# Minibinder mutations against a bacteriophage protein

The target was a bacteriophage protein.

Target sequence: MPYIIQNVQGPAPLAVGERIWGDATEIDFGAMTSCIALVEQTPGQPTSVRGIHLSIVSADGTPVYDPASNVAGQVGTIMQPSGNLRACLGRIDVWQASESQQLRDFFAGLMQSLDMTTWVPLPDGNLRVRFNGGVIQYREGTGAWIDV

Starting binder sequence: DERYRRFLDFYERNYGDEEDGREFFEALLDLADSPFEAFSWLSKLVAEYDDEHLRRYRRALEDNWGDLEREVKRRREERQ

In silico complex, binder last:
């Protein structure tokens, strides 16, 4: 089965689980134990944030770097060039320092393709994001909102 | 795959064991050649059996991916 990123819609905080993307004023990614989140100010919606929650594997065991799945292409369709604020958050350490060369190469290529220069490496924990006051903000668990 | 059949045989002989899963993970990690293969085998079991333990085990692999990678590599290197 290919690795597919699916859209969800709903009220804020929008629950964006693994292999899901959506737009909301606030997104709840849930627990980030081995995953990363790609976020941007939603194009055309100045108070919304767009988020993509990427896992290393699909439920079937298909790796995120699977060529047939073309996850990078799916991400590019969701997060097209826009000049909007963007960030990568979460377990960046797990991806960037993976024992798998294929996963390391996938991560590096993805960051380059998105021109993603803002990285927020985080430990295990719940992650929320929002767009507020002209910036993307994130929150770990019940902590304070922090500017990206 | 002969390694998957050996793993499946082990699982079926021990099906219903509710302990901490130590023997399950030992067999999985001893037989799988990569973390992706280990996860894939466990996902097949989750699809085949309606067992909450298997879903918890799969969650545990995801939650500890770095440790999984290092341990699978260590065991593979010991076999060679």
């Amino acid at each position: 089965m290919p690795y597919i990123i699916q859209n969800v819609q709903g009220p804020a905080p929008l629950a964006v689980g693994e292999r899901i993307w959506g737009d909301a004023t606030e997104i709840d990614f849930g627990a980030m134990t081995s995953c990363i989140a790609l976020v941007e100010q939603t194009p055309g919606q100045p108070t919304s944030v767009r988020g993509i929650h990427l896992s290393i594997v699909s439920a079937d065991g298909t790796p995120v770097y699977d060529p047939a799945s073309n996850v990078a292409g799916q991400v590019g369709t969701i997060m097209q060039p826009s000049g909007n604020l963007r960030a990568c958050l979460g377990r960046i350490d797990v991806w960037q320092a993976s024992e798998s060369q294929q996963l390391r190469d996938f991560f590096a290529g993805l960051m380059q393709s998105l021109d993603m220069t803002t990285w927020v490496p985080l430990p295990d924990g719940n992650l929320r994001v929002r767009f507020n006051g002209g910036v993307i903000q994130y929150r770990e668990g019940t902590g304070a909102w922090i500017d990206v | 795959d002969e390694r998957y059949r050996r793993f499946l045989d082990f699982y079926e002989r021990n099906y219903g064991d509710e302990e901490d899963g130590r023997e399950f993970f030992e067999a999985l990690l001893d037989l799988a050649d990569s973390p992706f293969e280990a996860f894939s085998w466990l996902s097949k079991l989750v699809a085949e059996y309606d067992d909450e333990h298997l879903r918890r085990y799969r969650r545990a692999l995801e939650d500890n991916w770095g440790d999984l990678e290092r341990e699978v590599k260590r065991r593979r290197e010991e076999r060679q």

All structures and binding outcomes described here were predicted by computation, not measured.

## Phenylalanine in place of Trp65

With phenylalanine in place of binder Trp65, the design was far inferior by the score to the parent sequence. From helix 4, tryptophan had rested against target Ile56, Val57 and Val94, whereas the mutant could not be placed reliably. The smaller ring probably covered too little of this hydrophobic patch.

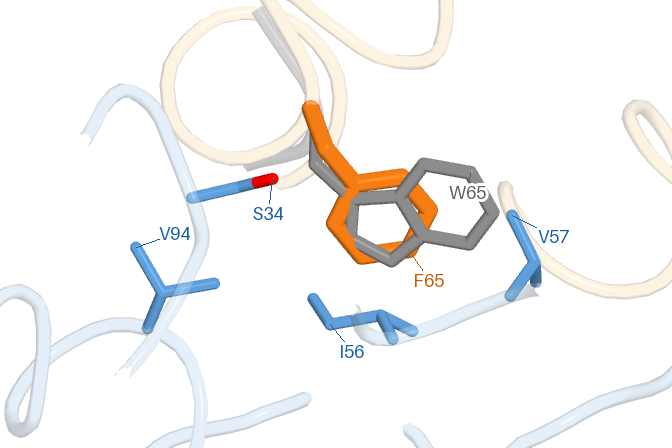
Phenylalanine (orange) in place of binder Trp65 (gray), with target Ser34, Ile56, Val57 and Val94 (blue). These views use one predicted model apiece and draw its polar contacts as dashes; the discussion ignores those that don't recur across predictions.

## Arginine in place of Ala47

Arginine in place of binder Ala47 left the score about level and was not kept. Alanine, on helix 3, had made no lasting contact, while arginine reached target Asp60 to form a salt bridge, without evident benefit.

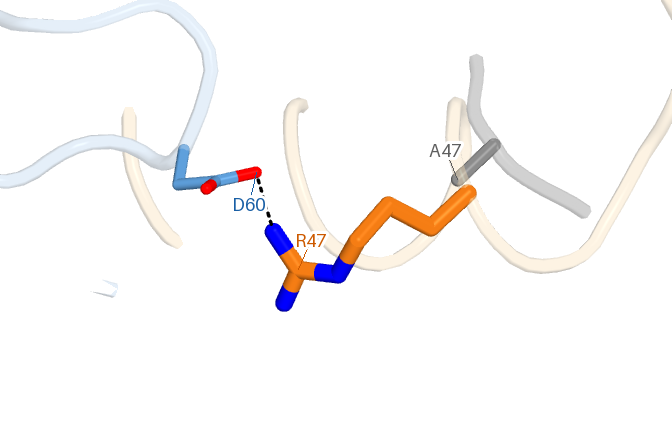
Arginine in place of binder Ala47, with target Asp60.

## Lysine in place of Glu62

Lysine in place of binder Glu62 scored much like the parent sequence, which was retained. On helix 4, a like-charge pairing with target Glu18 became a salt bridge, and the backbone hydrogen bond to target Ser34 remained. However, lysine lay near target Arg19, perhaps trading one repulsion for another. Binder Glu69 also gained a hydrogen bond to the backbone of target Ser100, and binder Lys73 settled against target Glu99.

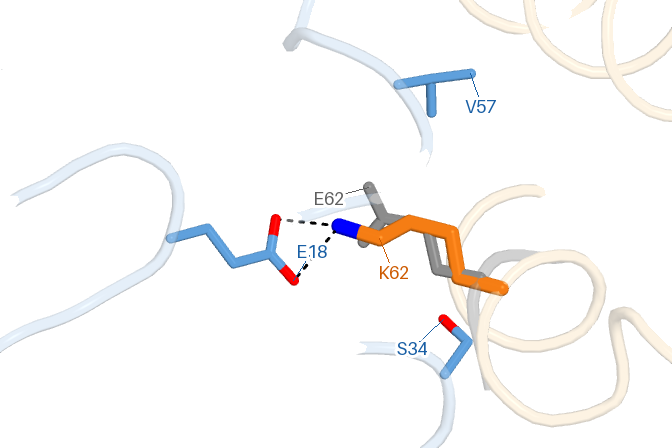
Lysine in place of binder Glu62, with target Glu18, Ser34 and Val57.

## Valine in place of Glu69

Valine in place of binder Glu69 proved far inferior by the score. The helix 4 glutamate had lain against target Ser98 and Glu99, hydrogen bonding to the serine and to the backbone of Glu99. Valine's side chain cannot form such bonds, which may explain why no dependable binding arrangement emerged.

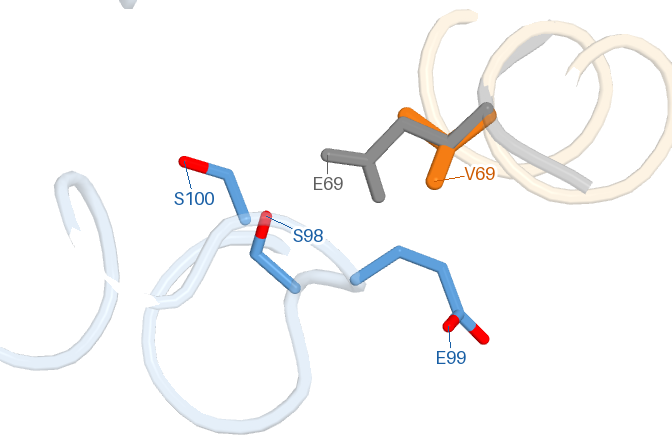
Valine in place of binder Glu69, overlaid on the parent pose, with target Ser98, Glu99 and Ser100.

## Tyrosine in place of Phe39

The design with tyrosine in place of binder Phe39 was inferior by the score. Both rings reached from helix 3 to target Val57 and Gly61, so the contacts did not explain the cost of the added hydroxyl.

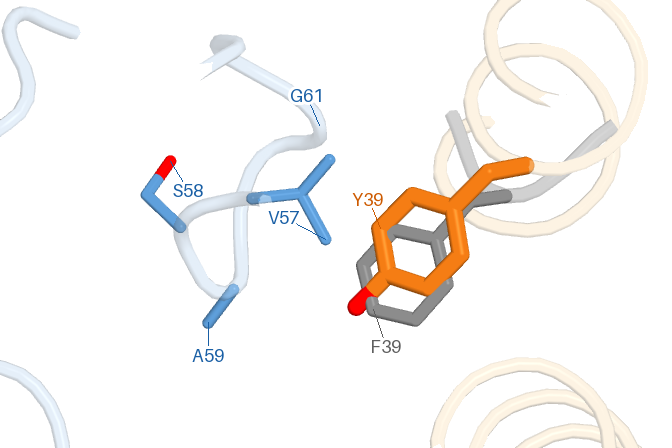
Tyrosine in place of binder Phe39, with target Val57, Ser58, Ala59 and Gly61.

## Isoleucine in place of Arg59

Isoleucine in place of binder Arg59 was inferior to the parent sequence by the score. Arginine, on helix 4, had formed a salt bridge with target Glu18 and a hydrogen bond with target Thr33. Isoleucine held no contact, suggesting a poor match for this polar site. Packing also disappeared between binder Phe39 and target Gly61, and between binder Ser43 and target Asp60.

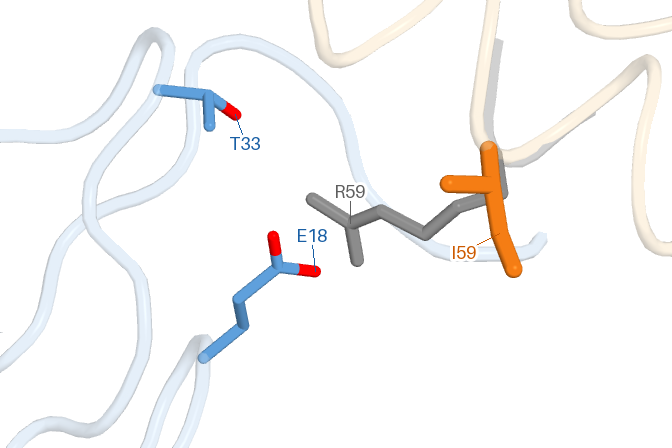
Isoleucine in place of binder Arg59, with target Glu18 and Thr33.

## Leucine in place of Glu69

Leucine in place of binder Glu69 gave a far inferior score. The binder's position on the target became uncertain. Although longer than valine, leucine likewise could not supply glutamate's hydrogen bonds to target Ser98 and Glu99, pointing to a need for polarity here.

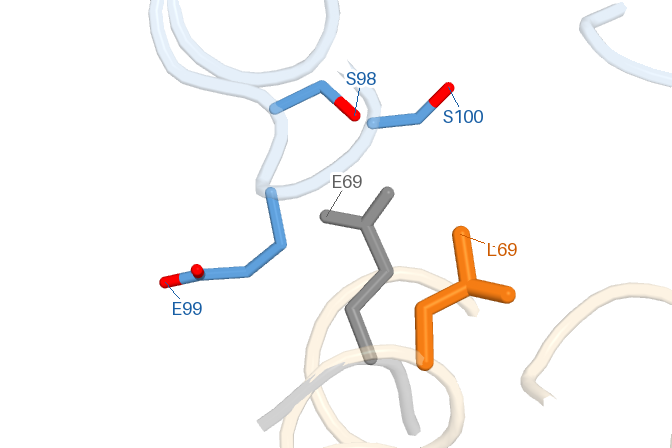
Leucine in place of binder Glu69, overlaid on the parent pose, with target Ser98, Glu99 and Ser100.

## Glutamine in place of Asp63

By the score, glutamine in place of binder Asp63 was far inferior. The helix 4 aspartate had nestled against target Thr33 and hydrogen bonded to it, while the mutant yielded no trustworthy complex. Glutamine can also form hydrogen bonds, so aspartate's shorter reach or its charge probably mattered.

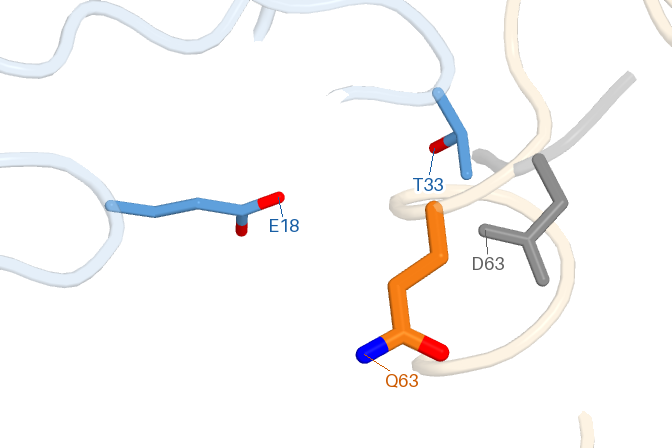
Glutamine in place of binder Asp63, with target Glu18 and Thr33.

## Alanine in place of Ser43

Alanine in place of binder Ser43 was superior by the score, and this design became the parent sequence. Serine's hydrogen bond to the backbone of target Ala59 was lost, while contact with target Asp60 persisted. Alanine's preference for helices may have steadied helix 3 enough to outweigh the loss.

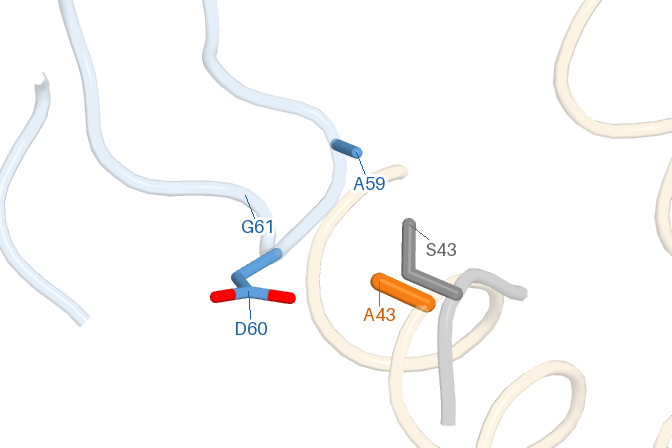
Alanine in place of binder Ser43, with target Ala59, Asp60 and Gly61.

## Phenylalanine in place of Arg58

Against the new parent sequence, phenylalanine in place of binder Arg58 was inferior by the score. In that parent, the helix 4 arginine hydrogen bonded to the backbone of target Ala59. The ring instead leaned on target Val57 and Ala59, and binder Phe39 lost touch with target Gly61. The new packing apparently did not compensate.

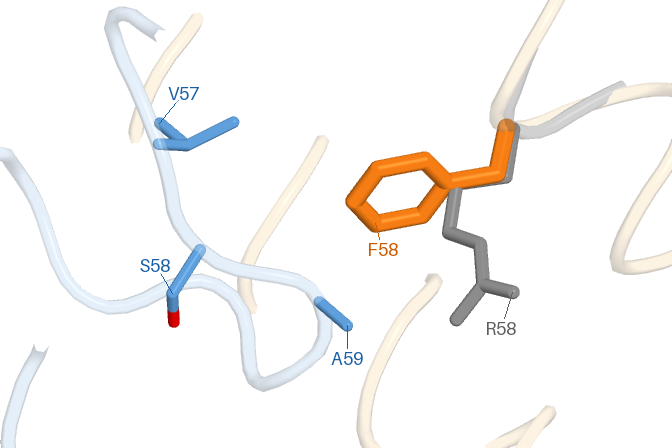
Phenylalanine in place of binder Arg58, with target Val57, Ser58 and Ala59.

## Asparagine in place of Phe39, arginine in place of Glu62

Together, asparagine in place of binder Phe39 and arginine in place of binder Glu62 made the design far inferior by the score. No convincing complex was predicted. Removing the ring from target Val57 and Gly61 could have been responsible, as could reversing the charge near target Glu18, but neither mutation was tested alone.

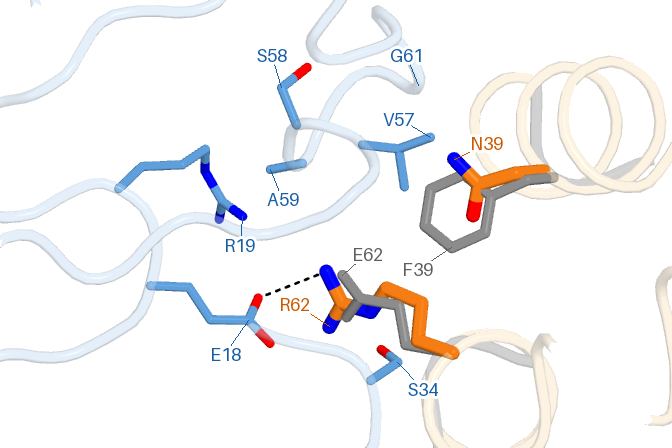
Asparagine and arginine in place of binder Phe39 and Glu62, respectively, with target residues including Glu18, Arg19, Val57 and Gly61.

## Arginine in place of Ala47, with Ala43 present

Arginine in place of binder Ala47 was superior by the score this time and was carried forward. As before, it added a salt bridge to target Asp60 where alanine had no partner. The background differed only by binder Ala43, one helical turn away and touching the same aspartate, so that neighbor may have made the bridge more useful.

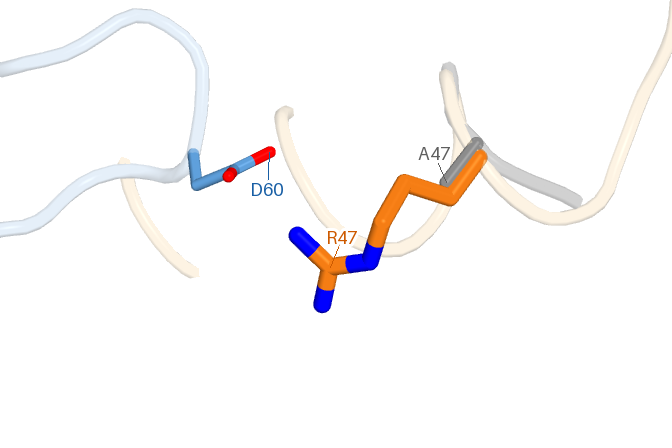
Arginine in place of binder Ala47, with target Asp60.

## Phenylalanine in place of Trp65, with Ala43 and Arg47 present

Phenylalanine in place of binder Trp65 was again far inferior by the score. Without tryptophan against target Ile56, Val57 and Val94, the binder had no well-defined placement. The helix 3 mutations evidently could not make up for the smaller ring.

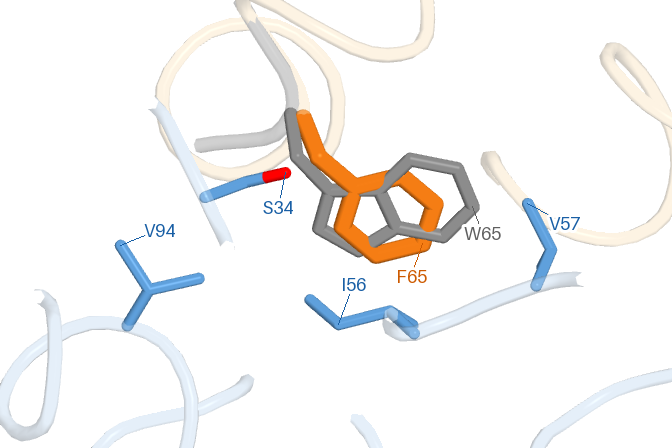
Phenylalanine in place of binder Trp65, with target Ser34, Ile56, Val57 and Val94.

## Arginine in place of Tyr15, methionine in place of Leu68

A design combining arginine in place of binder Tyr15 with methionine in place of binder Leu68 was superior by the score and became the parent sequence. Neither position 15, in a loop, nor position 68, on helix 4, consistently touched the target before or after. The contacts left the gain unexplained, and neither mutation could be credited alone.

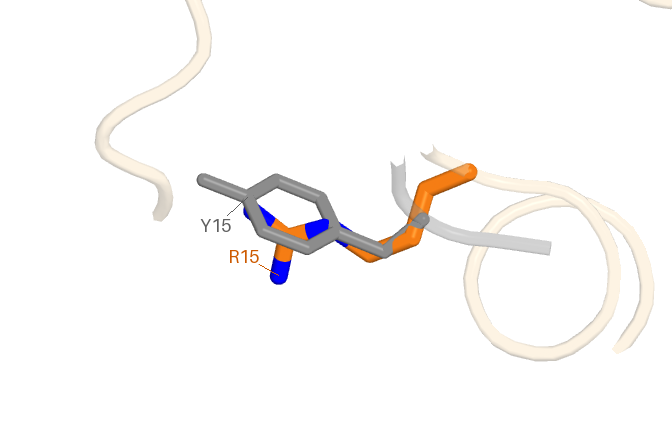
Arginine in place of binder Tyr15, with no target residue near enough to draw.

## Phenylalanine in place of Arg58, with Arg15 and Met68 present

In this background, phenylalanine in place of binder Arg58 was far inferior by the score. The hydrogen bond to the backbone of target Ala59 again gave way to packing against target Val57 and Ala59, and binder Phe39 parted from target Gly61. These identical contact changes did not account for the larger penalty.

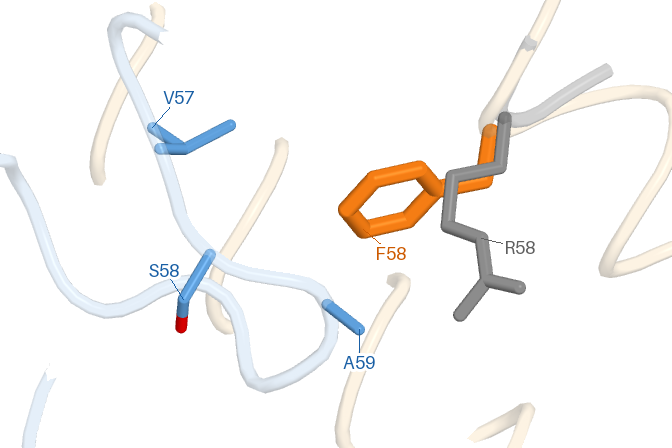
Phenylalanine in place of binder Arg58, with target Val57, Ser58 and Ala59.

## Alanine in place of Arg47, phenylalanine in place of Met68

Alanine in place of binder Arg47, paired with phenylalanine in place of binder Met68, produced a far inferior score. The salt bridge to target Asp60 vanished, while binder position 68 still had no regular target partner. Losing the bridge plausibly contributed, but its effect could not be separated from that of the new ring.

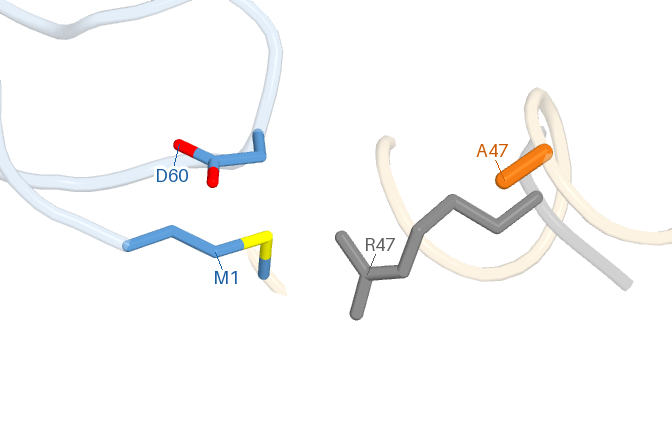
Alanine in place of binder Arg47, with target Met1 and Asp60.

## Phenylalanine in place of Trp65, with Arg15 and Met68 present

Phenylalanine in place of binder Trp65 remained far inferior by the score. Here the binder could be placed, and the ring reached target Ile56 but no longer Val57 or Val94. This supported the inference that tryptophan's breadth was needed to span the patch.

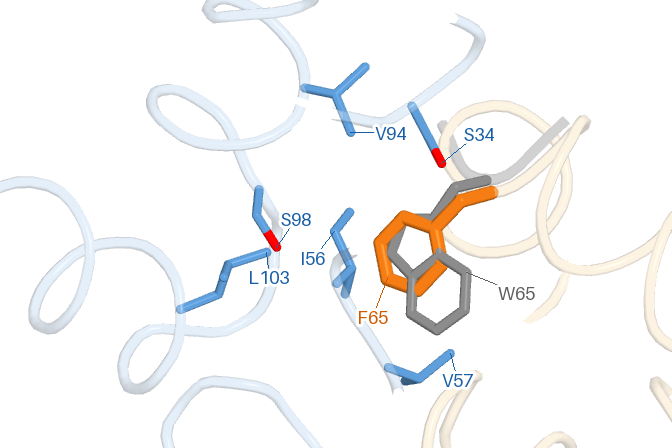
Phenylalanine in place of binder Trp65, with target residues including Ile56, Val57, Val94 and Leu103.

## Histidine in place of Glu62

Histidine in place of binder Glu62 was comparable to the parent sequence by the score and was not adopted. It removed the like-charge pairing with target Glu18, lay against that residue and hydrogen bonded to both it and target Ser34, while keeping the backbone bond to Ser34. As with lysine, better-looking contacts brought no clear gain.

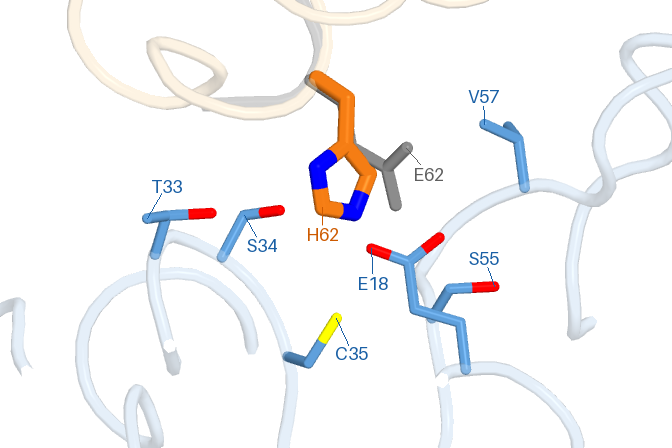
Histidine in place of binder Glu62, with target residues including Glu18, Thr33 and Ser34.

## Final sequence and what the predictions favored

The best design was far superior to the starting binder by the score, with a confidently predicted interface. It carried arginine in place of Tyr15, alanine in place of Ser43, arginine in place of Ala47 and methionine in place of Leu68.

Final binder sequence: DERYRRFLDFYERNRGDEEDGREFFEALLDLADSPFEAFSWLAKLVREYDDEHLRRYRRALEDNWGDMEREVKRRREERQ

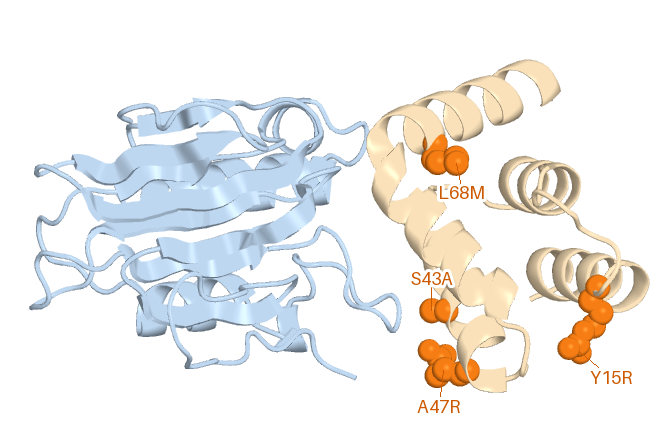
The whole final complex, with the target pale blue, the binder pale orange and side chains that differ from the start as orange spheres.

The predictions favored an aromatic center around target Ile56 and Val57. Binder Trp65 extended it to target Val94, and binder Phe39 to target Gly61. Binder Phe36, never mutated, also covered target Pro63, Tyr65 and Ser100.

Around that center, they favored specific polar partners on the binder: Arg58 for the backbone of target Ala59, Arg59 for target Glu18, the short Asp63 for target Thr33, and Glu69 for target Ser98 and Glu99. Binder Lys73, also never mutated, formed a salt bridge with target Glu99. Target Asp60 was best served by a small alanine at binder position 43 together with arginine at 47. Binder position 62 tolerated glutamate, lysine or histidine, and binder Arg15 and Met68 helped as a pair without steady target contact.

For predicted binding, the binder changes to avoid were a smaller ring at 65, tyrosine at 39, glutamine at 63, and hydrophobic replacements at 58, 59 or 69.